Designing a nanobody against Rickettsia conorii RC1301

How can a binder cover greasy side chains while satisfying the charges around them? This site on UPF0235 protein RC1301 from Rickettsia conorii poses that problem: a target helix displays Y95, L98 and I99 among the polar D94, N97 and N101, while nearby loops present K67, S69 and N92.

Target sequence: MDKFYNYNSSSHQALLSFKVKPNSKQNLISNFVIINNIPYLKLSIKAIPEQGKANEEIINYLAKEWKLSRSNIEIIKGHTHSLKTILIKNINEDYLNLIINSYIK

Starting nanobody: EVQLVESGGGLVQPGRSLTLSCAASGFTISDDALGWYRQAPGKQRELVAAILRSIIDYADSVKGRFTISRDNAKNSIYLQMNSLRPEDTALYYCARLEYTDGGYYAVWGQGTQVTVSS

In silico complex, binder last:
């Protein structure tokens, strides 16, 4: 099965890859794009890419859009890069699949 | 107090249809993740269908045969089950899928039995 995320069932944690475009007209999650055989979820963010503003807005937007706790969302790779890896902690895989499958089309 | 009450189960012949209902009280369903699970004797409980706002997902075994829907005015979700098979026989549960700082958990109903047999 092709995986659009990595999930650890013993820790209830997920890793998601994002391709982020800061300084956009709106906050928007659109669809997956495949780069070098890795699926990245495209994400537009209004915030400018300075002083961590875009990263903070990413966390706030995902928390609101996916109804998750902000404290359980962490950028673990790509803090200053458009290609980011985001950790989601304390999440059930059924809940995650519900969210992620909506962007596979 | 949060409650989920399932109804609409019964004995039906293979190939027939059945509609399950889940009435929620103590919360408003419009913005919550809700789903249908089922448990056959001797098996683990498995997700059948789930809904979060406009997002819907189905187990592969029921895609194209089952439809989940939500009626916010009646504070209820439904499972329309078409082309029923004996392997669909199970106790069907409605669940609220909840995510908080303390982790993830579900609030369960009591279940409604669906039996598909000749």
């Amino acid at each position: 099965m092709d995986k659009f995320y990595n999930y650890n069932s013993s820790s209830h944690q997920a890793l998601l890859s994002f391709k982020v475009k800061p300084n956009s007209k709106q906050n928007l999650i659109s669809n997956f794009v495949i780069i070098n055989n890795i699926p990245y979820l495209k994400l537009s963010i209004k915030a400018i890419p300075e002083q961590g503003k875009a990263n903070e807005e990413i966390i706030n937007y995902l928390a609101k859009e996916w109804k998750l706790s902000r404290s359980n969302i962490e950028i673990i790779k790509g803090h200053t890069h458009s290609l980011k890896t985001i950790l989601i902690k304390n999440i059930n895989e059924d809940y995650l699949n519900l969210i992620i499958n909506s962007y596979i089309k | 107090e949060v409650q989920l009450v399932e109804s609409g189960g019964g004995l039906v012949q293979p190939g027939r249809s059945l509609t399950l209902s889940c009435a929620a009280s103590g919360f408003t369903i419009s913005d919550d993740a809700l789903g249908w699970y089922r448990q056959a004797p001797g098996k683990q409980r498995e997700l059948v269908a789930a809904i979060l706002r406009s997002i819907i997902d189905y187990a592969d075994s029921v895609k194209g045969r089952f439809t989940i829907s939500r009626d916010n005015a009646k504070n209820s979700i439904y499972l329309q089950m078409n082309s029923l098979r004996p392997e669909d026989t199970a106790l069907y549960y409605c669940a609220r899928l909840e995510y908080t700082d303390g982790g993830y958990y579900a609030v369960w109903g009591q279940g409604t039995q669906v039996t598909v047999s000749s």

Residues are numbered sequentially along each chain, without an antibody numbering scheme. All structures and outcomes here are computed predictions, untested by experiment.

At the start, the binder's CDR1 meets target K67 and Y95, CDR2 lies against target L98, CDR3 reaches the target's loops, and the framework touches target D94. Each mutant carries changes to the binder and is compared with the reference, the best design so far.

1. What happens when Y104->S removes an aromatic ring from CDR3? Predicted binding is improved, and this mutant becomes the reference. The tyrosine rested on target N92 and Y95, whereas serine makes no lasting contact. Binder R53 and D57 also lose hydrogen bonds, so the contacts do not explain the gain.

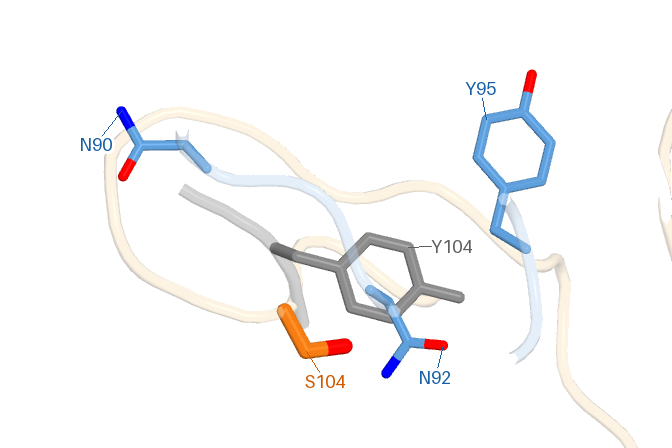
Y104->S is shown with the old side chain in gray, the new one in orange, and target N90, N92 and Y95 in blue. In every panel, a dashed line is a polar contact in that particular model; only those that persist from model to model count as bonds in the text.

2. How does L52->V, a shortening in CDR2, fare? It scores far below the reference and is dropped. Leucine lay against target L98 and I99, but with valine the binder cannot be placed reliably. The shorter side chain may fail to reach that hydrophobic patch.

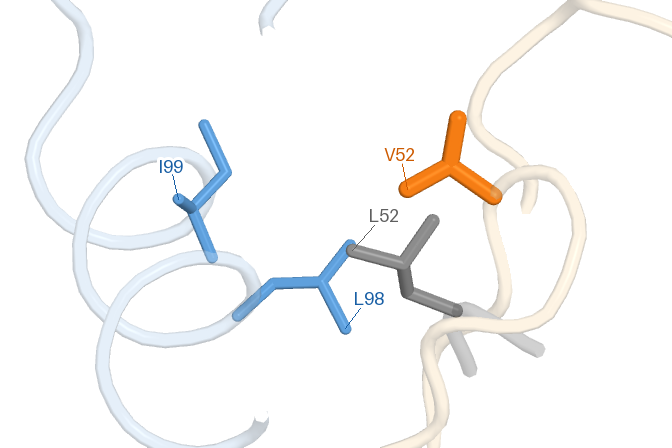
L52->V is shown beside target L98 and I99.

3. What does the neighboring change I51->A do? The modelled interaction gets weaker, so isoleucine stays. Both side chains only graze target L98, yet the binder shifts: its L52 moves from target L98 to Y95, and its L97 loses target Y95. Isoleucine may therefore act indirectly, by supporting the shape of CDR2.

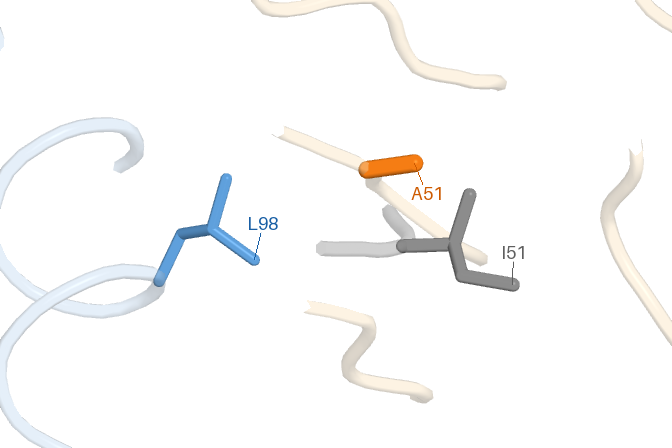
I51->A is shown near target L98.

4. What follows from combining A50->S, D57->I and G102->Y? Predicted binding is greatly reduced, and none is kept. Binder A50 sat against target L98, while binder D57 brushed target N97 and L98, and binder G102 brushed target N90. The mutant has no dependable modelled placement, and the blame cannot be assigned to one change.

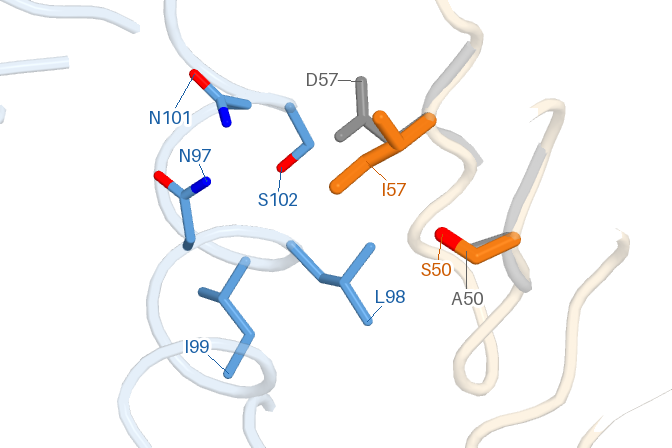
D57->I and A50->S are shown with target N97, L98, I99, N101 and S102, with the old binder laid onto the new pose.

5. How does the complex respond to I55->F in CDR2? The change is predicted to stabilize it greatly and is carried forward. Isoleucine touched target L98 and S102; phenylalanine keeps both and extends to target N101 and K105, probably because a broad ring covers more of the helix. Binder D31 and R53 gain salt bridges to target K67 and E65, respectively, and binder D57 gains a hydrogen bond to target N101.

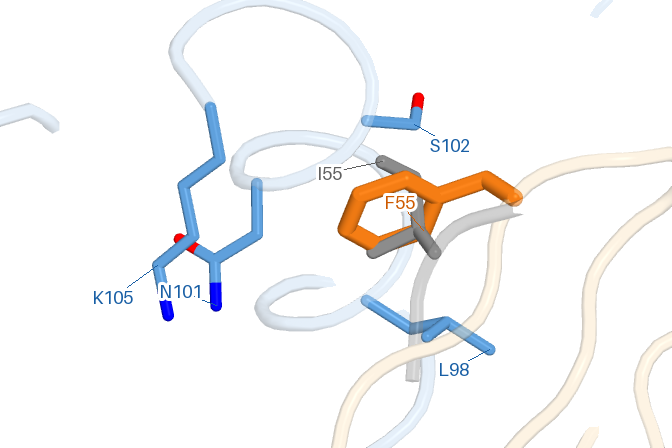
I55->F is shown with target L98, N101, S102 and K105.

6. What if D57->L replaces a CDR2 charge with a hydrocarbon? This mutant scores far below the reference and is set aside. Aspartate made a hydrogen bond to target N101 and a salt bridge to target K105, while leucine only skims target N97 and L98. The binder shifts, and its framework Y37 and L47 stop resting on target D94. In this setting, leucine seems to give up polar bonds for little packing in return.

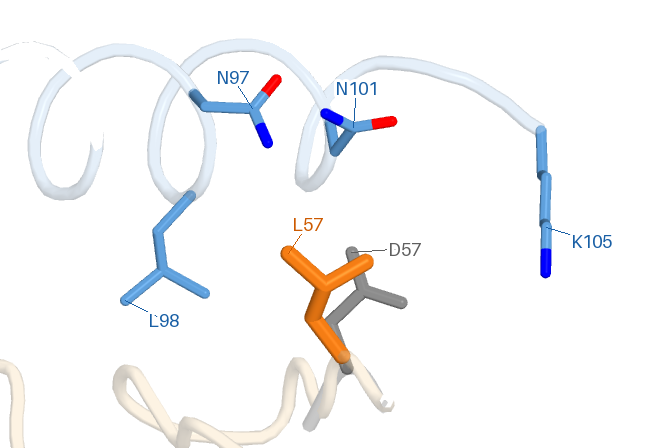
D57->L is shown with target N97, L98, N101 and K105.

7. What comes of lengthening a CDR1 acid with D32->E? It is predicted to impair binding, so aspartate remains. Glutamate keeps the salt bridge to target K67 and adds packing against it, but binder D31 and R53 lose their salt bridges. The extra methylene may preserve its own charge pair at the expense of others.

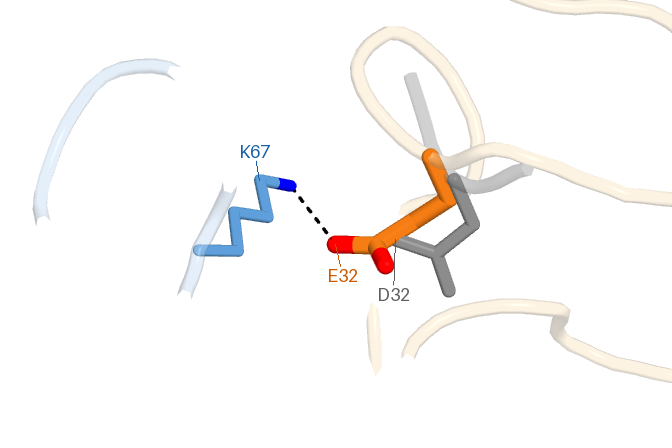
D32->E is shown beside target K67.

8. How do D57->L, Y99->H and S104->F fare together? The modelled interaction gets stronger, and all three enter the reference. The binder shifts, and its L57 lies against target N97, L98 and N101 in place of aspartate's polar bonds. In CDR3, Y99 and S104 had no stable contacts in the previous reference. Now binder H99 nestles against target L68, I91 and Y95 and hydrogen bonds to the backbone of target N92, while binder F104 covers target H12, N90, I91 and N92. Since D57->L alone scored poorly, one or both CDR3 changes probably allow a placement that suits leucine.

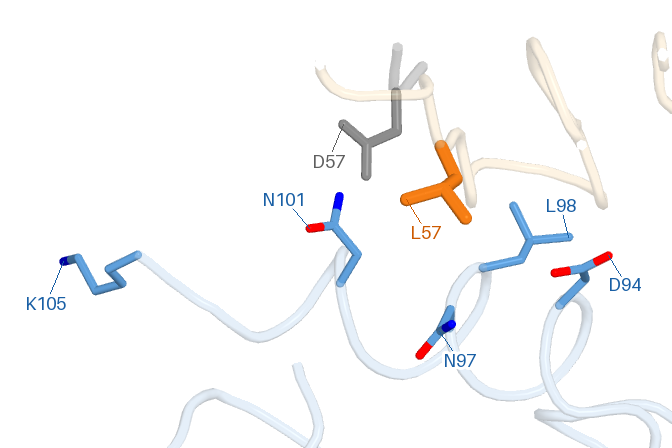
D57->L is shown with target D94, N97, L98, N101 and K105.

9. What is the effect of L97->Y in CDR3? Predicted binding is reduced, and leucine is retained. Tyrosine keeps leucine's contact with target Y95 and adds target N92, but binder F55 loses target I99. The larger side chain may disturb the fit farther along the helix.

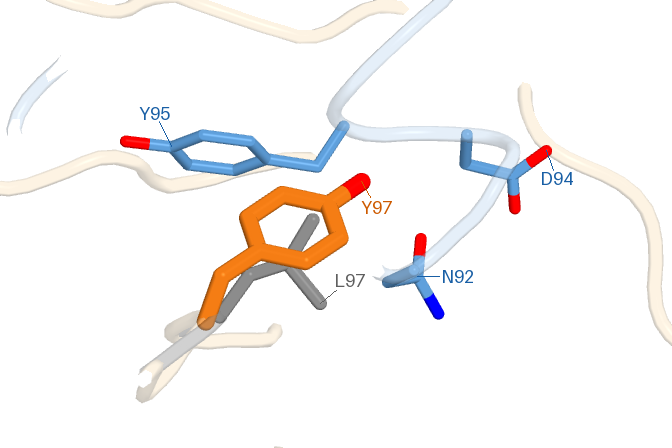
L97->Y is shown with target N92, D94 and Y95.

10. What happens when L57->D restores the original acid? The change is predicted to destabilize the complex severely and is discarded. Aspartate still touches target L98 and N101 and hydrogen bonds to the latter, but it loses target N97. Binder H99 also loses its hold on target I91 and N92, and binder T100 its hydrogen bond to target N72. Read alongside mutant 6, this suggests that the preferred residue at binder position 57 depends on the accompanying CDR3.

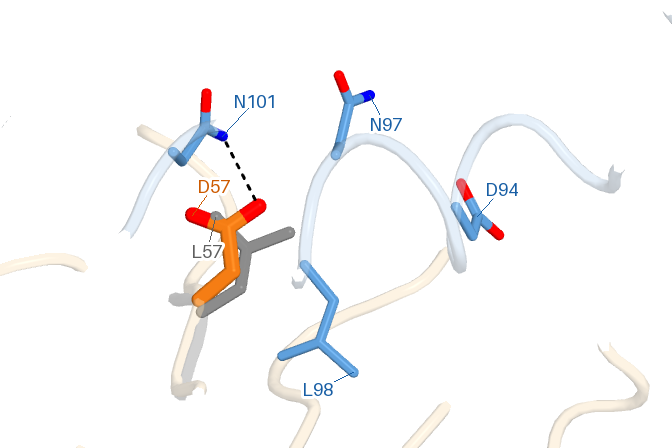
L57->D is shown with target D94, N97, L98 and N101.

11. Where does D31->Y in CDR1 leave the design? It scores below the reference, which stands. Either residue hydrogen bonds to target K67 through its own backbone, but binder R53 loses its bond to the backbone of target K64. That loss, or the removal of a negative charge near a lysine, may account for the decline.

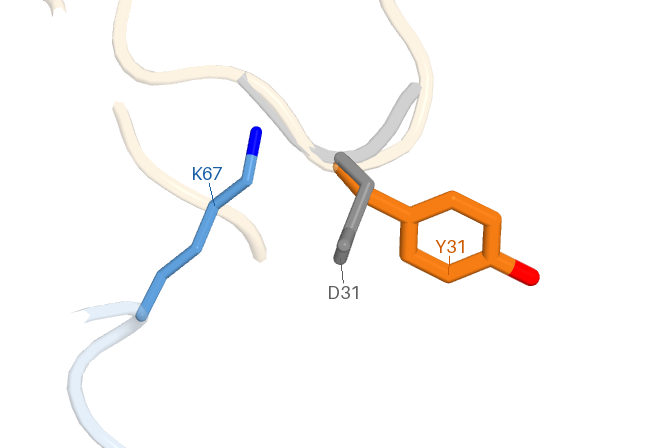
D31->Y is shown beside target K67.

12. What does adding a hydroxyl through F104->Y do? Predicted binding is essentially unchanged, and phenylalanine stays. Both rings cover target H12, N90, I91 and N92. Tyrosine adds a hydrogen bond to target H12, while binder F55 loses target W66. The new bond may do little more than repay the cost of taking the hydroxyl out of water.

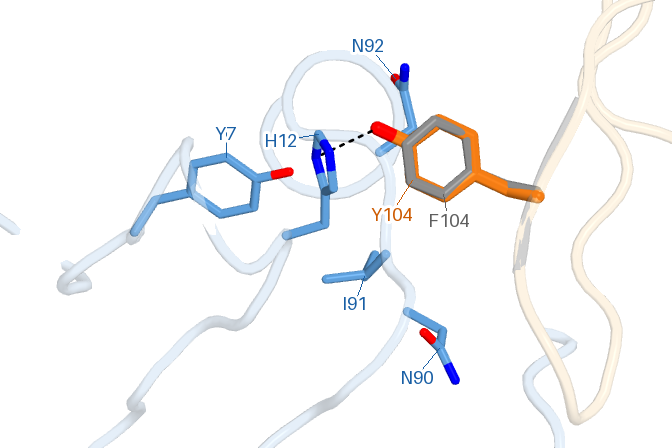
F104->Y is shown with target Y7, H12, N90, I91 and N92.

13. How does G102->D in CDR3 compare? It scores about level with the reference and is not adopted. Glycine and aspartate both make only glancing contact with target N90, which suggests a peripheral position. Elsewhere, binder D31 gains a salt bridge to target K67, and binder F55 loses target W66.

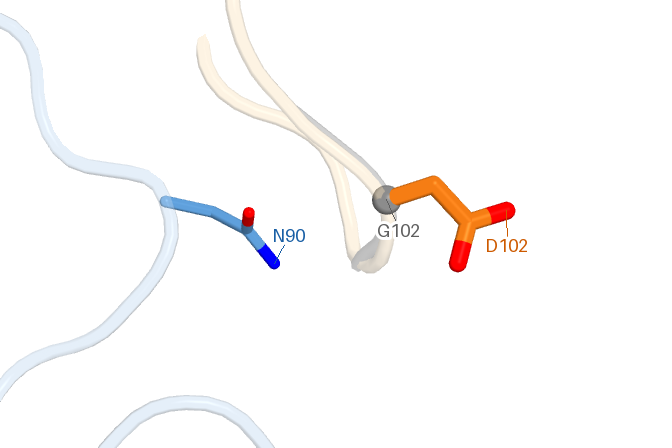
G102->D is shown near target N90.

14. What results from R53->S, L57->D and F104->Y together? The modelled interaction gets much weaker, and the reference is kept. Serine loses arginine's hydrogen bonds to the backbone of target K64 and E65. Aspartate trades contact with target N97 for a hydrogen bond to target N101, and tyrosine adds bonds to the backbone of target K89, N90 and I91. Binder D32 also loses its salt bridge. L57->D was very costly alone and could explain much of the drop, so the role of R53->S remains uncertain.

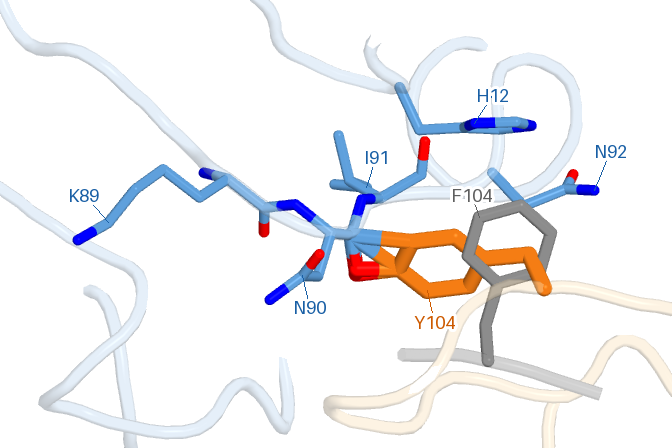
F104->Y is shown with target H12, K89, N90, I91 and N92.

The best design overall is mutant 8, which scores far above the start and has a confidently predicted interface. Its net changes are I55->F, D57->L, Y99->H and Y104->F, the last by way of serine.

Final nanobody: EVQLVESGGGLVQPGRSLTLSCAASGFTISDDALGWYRQAPGKQRELVAAILRSFILYADSVKGRFTISRDNAKNSIYLQMNSLRPEDTALYYCARLEHTDGGFYAVWGQGTQVTVSS

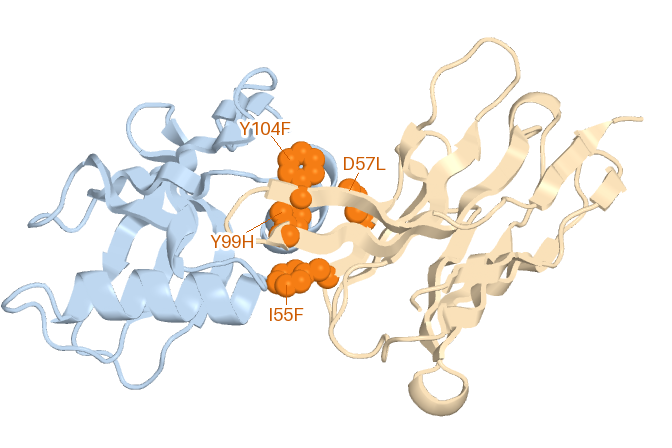
The whole final complex is shown with the target in pale blue, the binder in pale orange, and side chains that differ from the start as orange spheres.

What does this target want from a binder? The predictions favor hydrophobic cover for its helix: phenylalanine at binder position 55 over target W66, L98, I99, S102 and Y103, and leucines at binder positions 52 and 97 against target Y95. They favor binder L57 when it is accompanied by H99 and an aromatic ring at 104, either phenylalanine or tyrosine, with the latter two positions meeting the target loop around I91. Around this core, the best model pairs binder D32 with target K67, binder R53 with the backbone of target K64 and E65, binder Y37 with target D94, and binder D101 with target S69.

The predictions disfavor shrinking binder I51 or L52, lengthening binder D32, and placing tyrosine at binder position 31 or 97. They also warn against choosing residue 57 without regard to CDR3, or assuming that an added hydrogen bond will improve a design.